# Antibody replacements against a prophage antirepressor

The target is a prophage antirepressor from Bacillota, possibly a single domain of it.

Target sequence: MIKQIFNEKEIRFIEKDGEYWAVASDVAKALGYSHTPHMARLLDVSEKDVHNVDTLRGKQKAVIISEVGIYEAIWNSRREEAEEFKQWVKQVIKEYAKQRVLKVMKRSEC

Starting antibody Fv, numbered sequentially along each chain: VH: DVQLVESGGGLVQPGGSRKLSCAASGFTSYLDISHWVRQAPEMGLEWVAYIRGSGGTIYYGDTVKGRFTISRDNPKNTLFLQMTSLRSEDTAMYYCARSALDDPNNDYEIAYWGQGTSVTVSS VL: NIMLTQSPSSLAVSAGERVTMSCKSTQSLRLPGFDIDYLAWYQQKPGQSPKLLIYWASNRDSGVPDRFTGSGSGTDFTLTINSVQPEDLAVYYCHQSRDLWTFGGGTKLEIK

This is the structural model for those sequences.
């Protein structure tokens, strides 16, 4: 499990089948969703899974979301900061399309 | 040992105001999501208010909207409920209910509850 | 608003007996495509604050005895205590978090 900073929030990532999936509640908090079940309903079934997460209270089952699911959550966010982030990501994608390297989930400097 | 302690309850007249506090101790991490939940005498639980750790997202139950204000002091790890325009139906035990930052189901999996503080609204 | 209806409102049993109580929701609490229902059960013993027992309809919280079993999906949920102990005297509340937060009316369990 690794942690990344997005919008001053820690997002927990879990390796699954060679890819990194994020704890859904961490993403929901970072993007200002009302609560995790609301965000989860906006995502496609293939973008979600269930996984055990180690916590201070012990192991708990949690929803995890794929890298694509994180991207979809960003595009569906209603927060003003998320709209500005969407516009910034669109510009980055356009600029780096010729370089064929893109990180969708970049760290935010706060 | 994690502890939540509510205070500020008591007797108040209808139309009056009261500010409740919830102090947290024994936490090794910043608490993210906090609720107030109340229970009228011999009645069930009623969700009252919700606030995220940053204070940016706030929700109220329909019965208290416009009269109650939830807030927090993050350096002191303290949660508040400012109640105004109190009515007899606001008489209840008020619980502070909070989740830890690392709880992956922190929207409703509320691991920490205080002992409650009683508010009685009576003329 | 999603409303939760619990039944029965109260019951009394002898220690060692099996107890079943119901929670019904006005809307499905299920995450489509997954075996997840946003329903929790809380226990409130006399003079105490609530304690989480079950999350996602069937998953016991840490330290909860295995005699407590949650089941059901969609709109119909059940809490079962397979061999009631004297310390299980409490009111049991169901709770949904699919859309905001709502508690059921509670089921009071008394031990003869």
């Amino acid at each position: 499990m690794i942690k990344q900073i997005f919008n001053e929030k820690e997002i927990r990532f879990i390796e699954k089948d060679g890819e990194y999936w994020a704890v859904a509640s961490d993403v929901a908090k970072a993007l200002g969703y009302s609560h995790t079940p609301h965000m989860a309903r906006l995502l496609d079934v293939s973008e979600k899974d269930v996984h055990n997460v180690d916590t201070l209270r012990g192991k708990q089952k949690a929803v995890i979301i794929s890298e694509v699911g994180i991207y979809e959550a960003i595009w569906n966010s209603r927060r003003e900061e998320a709209e500005e982030f969407k516009q910034w990501v669109k510009q980055v994608i356009k600029e780096y399309a010729k370089q064929r390297v893109l990180k969708v989930m970049k760290r935010s400097e706060c | 040992d994690v502890q939540l302690v509510e205070s500020g309850g008591g007797l108040v007249q209808p139309g009056g105001s009261r500010k409740l506090s919830c102090a947290a101790s024994g936490f090794t991490s910043y608490l993210d999501i906090s609720h107030w939940v109340r229970q009228a005498p011999e009645m069930g639980l009623e969700w009252v208010a919700y606030i995220r750790g940053s204070g940016g997202t706030i929700y109220y139950g329909d019965t208290v909207k416009g009269r109650f204000t939830i807030s927090r002091d993050n350096p002191k790890n303290t949660l508040f409920l400012q109640m105004t325009s109190l009515r007899s139906e606001d008489t209840a035990m008020y619980y502070c209910a909070r989740s830890a930052l690392d709880d992956p189901n922190n929207d409703y999996e509320i691991a920490y509850w205080g002992q409650g503080t009683s508010v009685t609204v009576s003329s | 608003n999603i409303m939760l209806t619990q039944s029965p409102s109260s019951l009394a049993v002898s220690a060692g007996e099996r107890v079943t109580m119901s929670c019904k929701s006005t809307q499905s609490l299920r995450l489509p495509g997954f075996d997840i229902d946003y329903l929790a059960w809380y226990q409130q013993k006399p003079g105490q604050s609530p304690k989480l027992l079950i999350y996602w309809a069937s998953n016991r919280d840490s330290g909860v005895p295995d005699r407590f079993t949650g089941s059901g999906s969609g709109t119909d949920f059940t809490l079962t205590i397979n061999s009631v102990q004297p310390e299980d005297l409490a009111v049991y509340y169901c709770h949904q978090s699919r859309d905001l937060w709502t508690f059921g009316g509670g089921t009071k369990l008394e031990i003869k």

However plausible they look, the structures and binding effects described here are computed, not measured.

## 1. What does heavy-chain Asp32Tyr/light-chain Phe34Glu do?

This mutant is predicted to bind far more weakly than the starting baseline, and it has no reliable pose. Asp32 forms a salt bridge with target Lys29, while Phe34 rests against target Val45, Lys48 and Asp49. Losing either the charge pair or the nonpolar contact could be responsible.

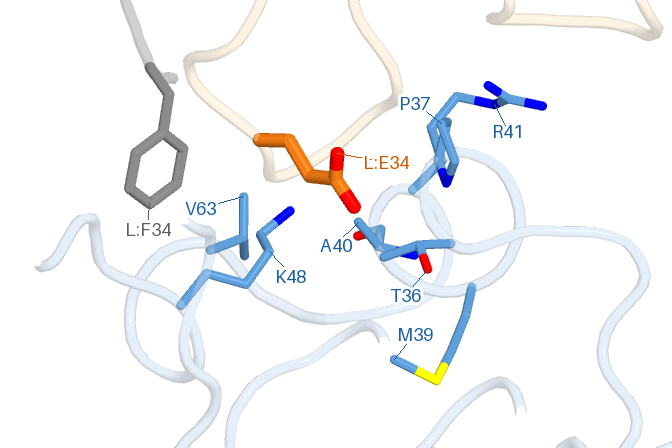
Light-chain Phe34Glu overlaid on the baseline pose, with the old side chain gray, the new one orange and target residues, including Arg41 and Lys48, blue. The close-ups each come from a single predicted structure, whose polar contacts are dashed; only those that persist from model to model count as bonds in the text.

## 2. How does light-chain Pro32Gly fare?

It comes out behind in the prediction, with its placement uncertain. Pro32 only grazes target Val45 and Lys48, so its value may lie in stiffening the loop, which flexible glycine cannot do.

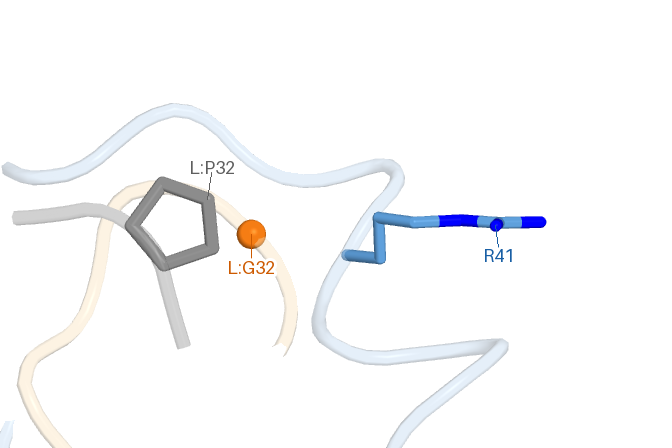
Light-chain Pro32Gly beside target Arg41.

## 3. What follows from heavy-chain Ser29Val/Asn106Thr?

The pair is predicted to be tolerated, without a gain, and is not kept. Val29 brushes target Leu56, where serine has no steady contact. Thr106 settles against target Lys29, which asparagine only skims, and light-chain Trp101 meets target His35. Extra contacts need not mean tighter predicted binding.

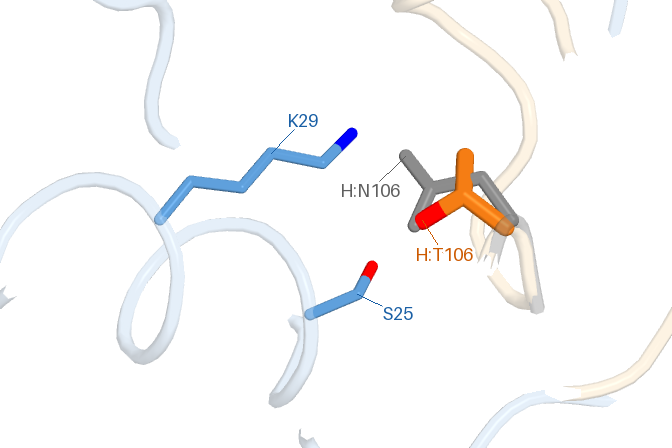
Heavy-chain Asn106Thr with target Ser25 and Lys29.

## 4. What happens with heavy-chain Tyr50Leu/light-chain Tyr38Arg?

The modelled interface deteriorates sharply, leaving no dependable arrangement. Leucine cannot reproduce the hydrogen bond from Tyr50 to the backbone of target Ser34, and arginine puts a charge where the Tyr38 ring lies against target Pro37. Either could explain the loss.

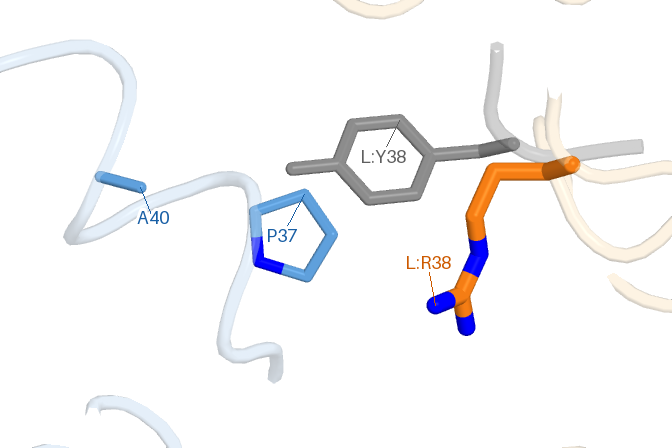
Light-chain Tyr38Arg with target Pro37 and Ala40.

## 5. What is the effect of heavy-chain Asp103Pro?

It is predicted to be very damaging, and no trustworthy pose emerges. Asp103 makes only glancing contacts, including with target Arg12, Lys29 and Arg57. Its negative charge may suit these basic neighbours, or proline may distort the loop.

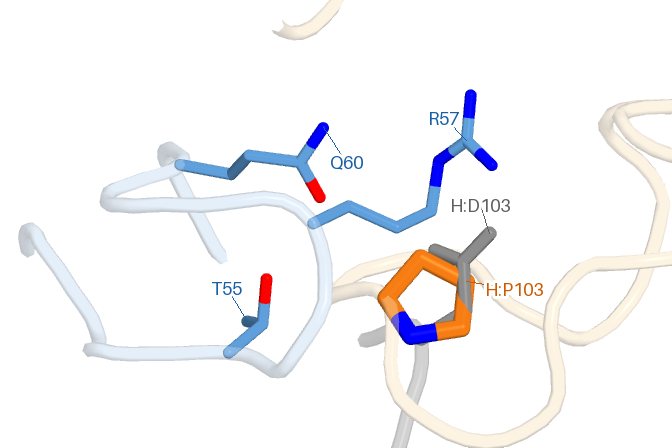
Heavy-chain Asp103Pro with target Thr55, Arg57 and Gln60.

## 6. How does light-chain Tyr38Asn/Asp61Asn compare?

It falls far behind in the prediction and cannot be placed reliably. The replacements remove both the ring against target Pro37 and the charge that pairs with target Arg57, so their effects cannot be separated.

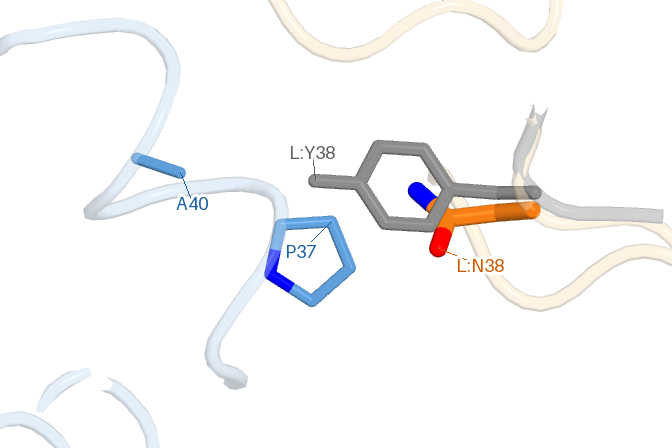
Light-chain Tyr38Asn overlaid on the baseline pose, near target Pro37 and Ala40.

## 7. What does heavy-chain Asn105Ser change?

The modelled interaction gets much weaker, with no settled pose. Asn105 hydrogen-bonds to the backbone of target Lys61. Serine is also polar, but may be too short to reach the same partner.

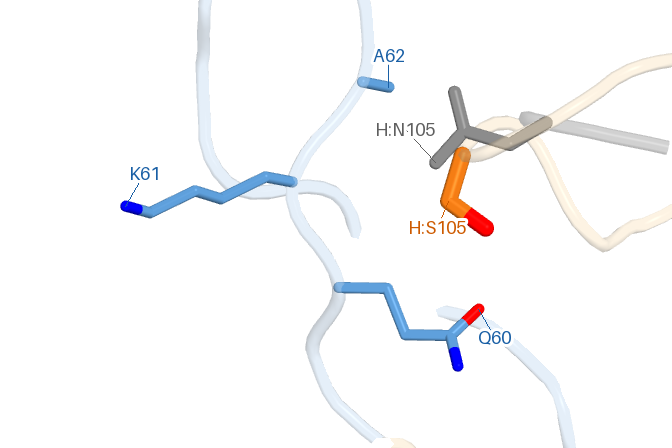
Heavy-chain Asn105Ser with target Gln60, Lys61 and Ala62.

## 8. How does light-chain Asp61Gln perform?

This mutant is predicted to bind far more weakly, and its new contacts are uncertain. Neutral, longer glutamine cannot preserve the salt bridge from Asp61 to target Arg57. A need for that charge would also fit mutant 6.

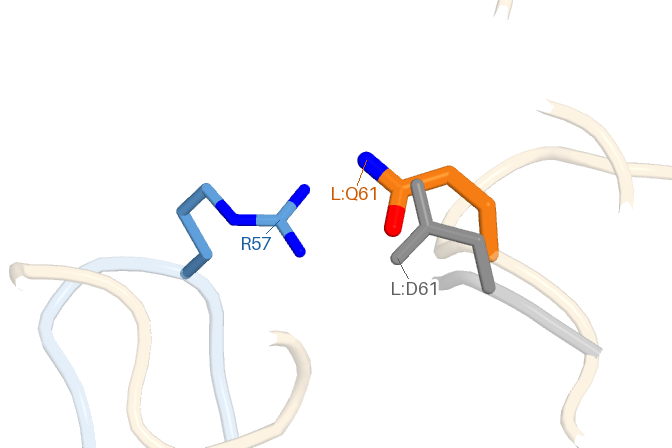
Light-chain Asp61Gln overlaid on the baseline pose, beside target Arg57.

## 9. What happens with heavy-chain Asn105Arg?

The replacement is predicted to be severely damaging and yields no convincing pose. Arginine can donate hydrogen bonds, but it is long and charged. Together with the serine result, this suggests that the bond to the target Lys61 backbone depends on asparagine's size and geometry.

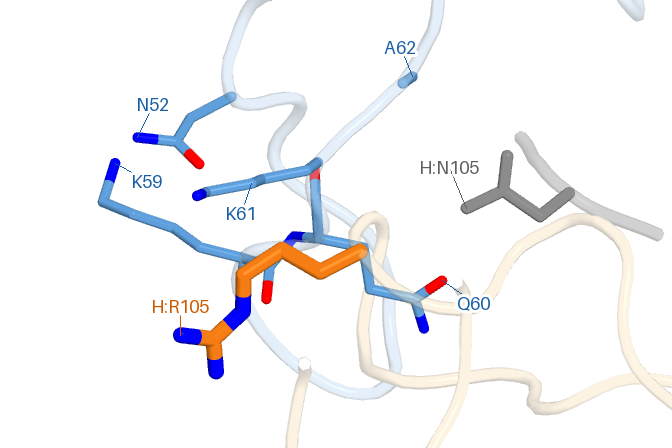
Heavy-chain Asn105Arg overlaid on the baseline pose, near target Gln60, Lys61 and Ala62.

## 10. What comes of heavy-chain Tyr50Ile/light-chain Tyr38Asn?

The modelled interface deteriorates greatly, and the antibody's position is unresolved. As in mutant 4, the tyrosines facing target Ser34 and Pro37 are both gone. At least one probably matters, though neither is replaced alone.

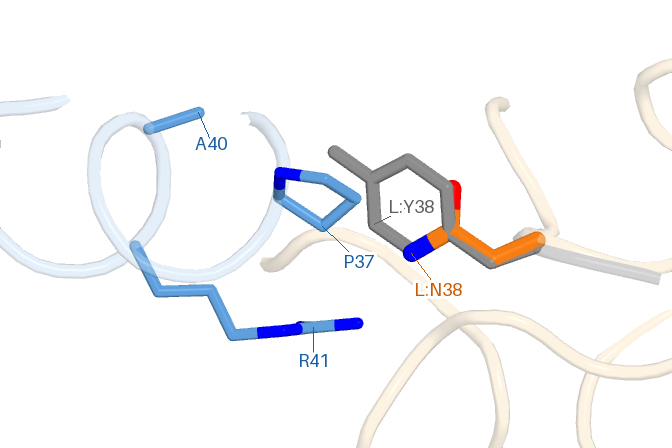
Light-chain Tyr38Asn with target Pro37, Ala40 and Arg41.

## 11. How does light-chain Tyr55Phe fare?

It comes out far behind in the prediction, without a credible pose. This framework tyrosine hydrogen-bonds to the backbone of target Lys61. Phenylalanine keeps the ring and lacks only the hydroxyl, which points to that bond as the likely loss.

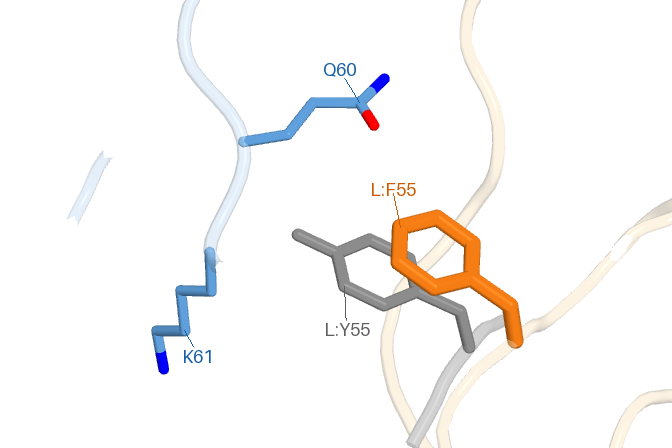
Light-chain Tyr55Phe with target Gln60 and Lys61.

## 12. What does light-chain Phe34Leu do?

This mutant is predicted to bind more tightly and becomes the baseline. Leucine gives up phenylalanine's contact with target Val45 but stays against Lys48 and Asp49. Target Lys48 also gains a contact with light-chain Leu31 and a hydrogen bond to the light-chain Pro32 backbone, while light-chain Trp101 meets target His35. A smaller side chain that remains nonpolar may let the loop sit closer.

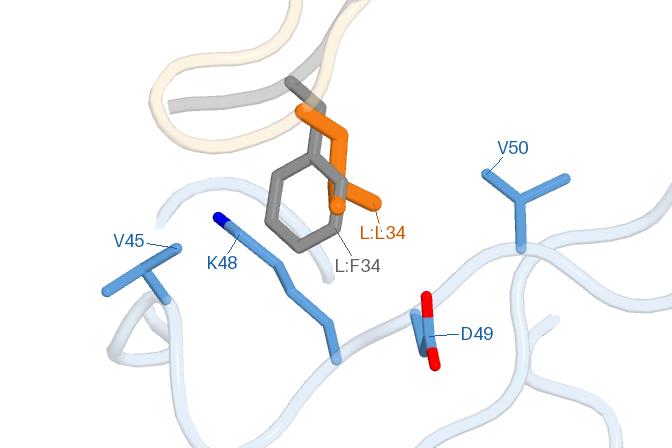
Light-chain Phe34Leu with target Val45, Lys48, Asp49 and Val50.

## 13. What is the effect of heavy-chain Tyr108Asn?

It comes out about level with the new baseline in the prediction and is not adopted. Tyrosine lies against target Thr36 and Pro37, whereas asparagine only grazes His35 and Pro37. Light-chain Leu31 also loses its contact with target Lys48. This ring appears dispensable despite touching the target.

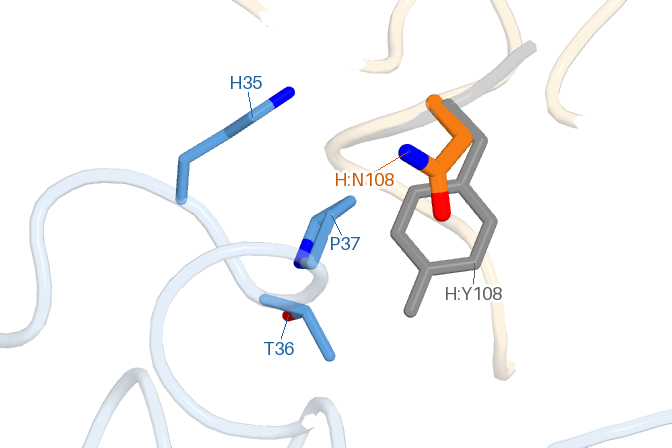
Heavy-chain Tyr108Asn with target His35, Thr36 and Pro37.

## 14. How does heavy-chain Tyr108Asn/light-chain Arg98Tyr compare?

The modelled interaction gets stronger, and both replacements join the baseline. Because Tyr108Asn alone changes little, Arg98Tyr probably supplies the gain, at least in this pairing. Arg98 holds a positive charge close to target Arg41. Tyrosine removes that likely repulsion, keeps the packing and the backbone hydrogen bond with Arg41, and adds contact with target Pro37.

Asn108 merely brushes target His35. Elsewhere, heavy-chain Asp107 reaches target Ser25, while heavy-chain Tyr59 loses a hydrogen bond to target Ser34. Light-chain Leu31 and Trp56 lose contact with target Lys48 and Val50, respectively.

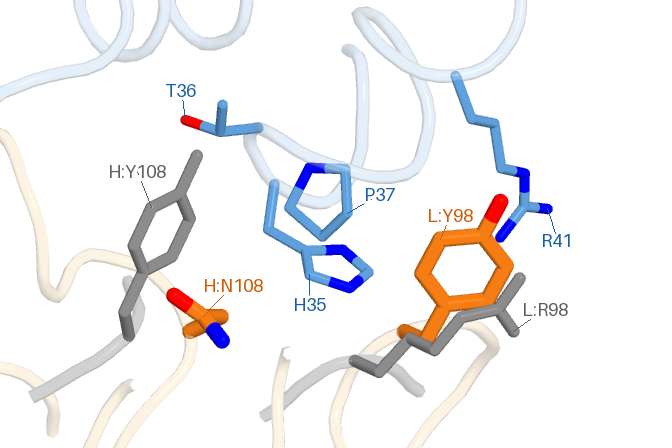
Light-chain Arg98Tyr and heavy-chain Tyr108Asn with target His35, Thr36, Pro37 and Arg41.

## 15. What follows from heavy-chain Tyr50Gln/Asp107Leu?

The pair is predicted to be highly damaging, so the baseline stands. Gln50 has no steady contact to replace tyrosine's bond to the target Ser34 backbone. Leu107 lies against target Ser25, Ala28 and Lys29, but forfeits aspartate's hydrogen bonds to the backbone and side chain of target Thr36. The backbone bond from light-chain Ser97 to target His35 also disappears. The new contacts apparently cannot make up for these polar ones, though neither replacement can be singled out.

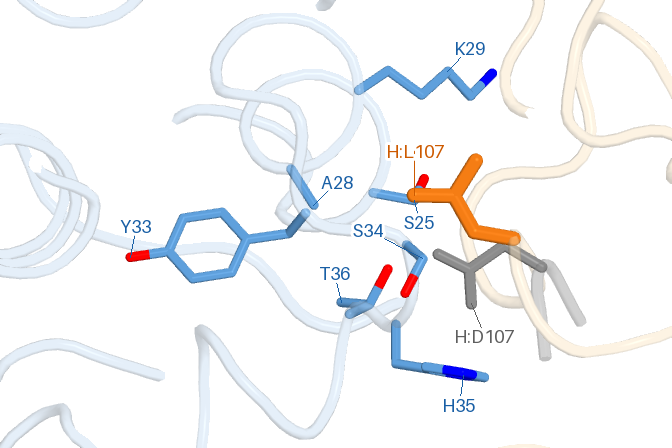
Heavy-chain Asp107Leu with target Ser25, Ala28, Lys29, His35 and Thr36.

## 16. What does heavy-chain Thr57Gln change?

Predicted binding is essentially unchanged, and the replacement is not kept. Both side chains hydrogen-bond to the backbone of target Gly32, which may explain the tolerance. Packing shifts from target Ser34 to Gly32, and heavy-chain Ser54 picks up target Lys29.

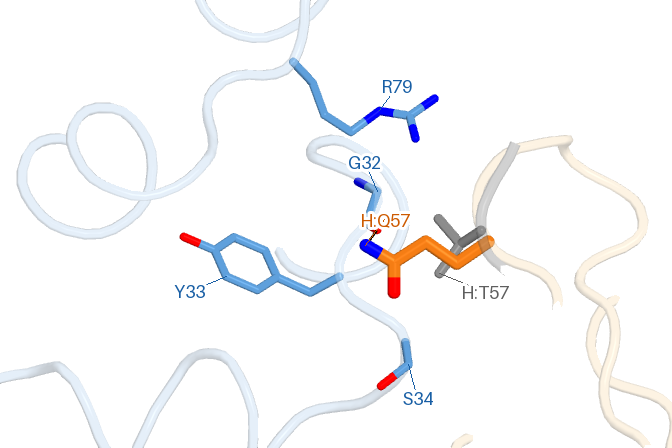
Heavy-chain Thr57Gln with target Gly32, Tyr33, Ser34 and Arg79.

## Which design is best overall?

Mutant 14, carrying light-chain Phe34Leu/Arg98Tyr and heavy-chain Tyr108Asn, comes out far ahead of the start in the prediction. Confidence in its modelled interface is moderate.

Final sequence: VH: DVQLVESGGGLVQPGGSRKLSCAASGFTSYLDISHWVRQAPEMGLEWVAYIRGSGGTIYYGDTVKGRFTISRDNPKNTLFLQMTSLRSEDTAMYYCARSALDDPNNDNEIAYWGQGTSVTVSS VL: NIMLTQSPSSLAVSAGERVTMSCKSTQSLRLPGLDIDYLAWYQQKPGQSPKLLIYWASNRDSGVPDRFTGSGSGTDFTLTINSVQPEDLAVYYCHQSYDLWTFGGGTKLEIK

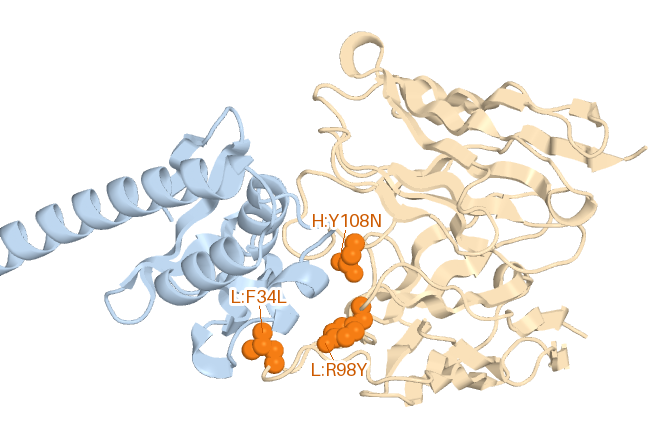
The whole final complex, with the target pale blue, the antibody pale orange and side chains that differ from the start as orange spheres.

## What does this target want from a binder?

The predictions favor well-fitted hydrogen bonds to the target's backbone. The clearest cases are heavy-chain Asn105 and light-chain Tyr55 at target Lys61, although the Tyr55 bond is not evident in the final model. Paired replacements suggest, less firmly, keeping heavy-chain Tyr50 at target Ser34, heavy-chain Asp107 at target Thr36 and the light-chain Tyr38 ring on target Pro37.

They also favor an acid at light-chain 61, which pairs with target Arg57 in the starting model, and an uncharged aromatic at light-chain 98 beside target Arg41. Leucine is preferred to phenylalanine at light-chain 34, against target Lys48 and Asp49. Heavy-chain 29, 57, 106 and 108 accept the replacements tried.

The predictions discourage positive charge beside target Arg41, removing or resizing the key hydrogen-bonding groups, and risking loop shape with glycine for light-chain Pro32 or proline for heavy-chain Asp103, which forms a salt bridge with target Arg57 in the final model.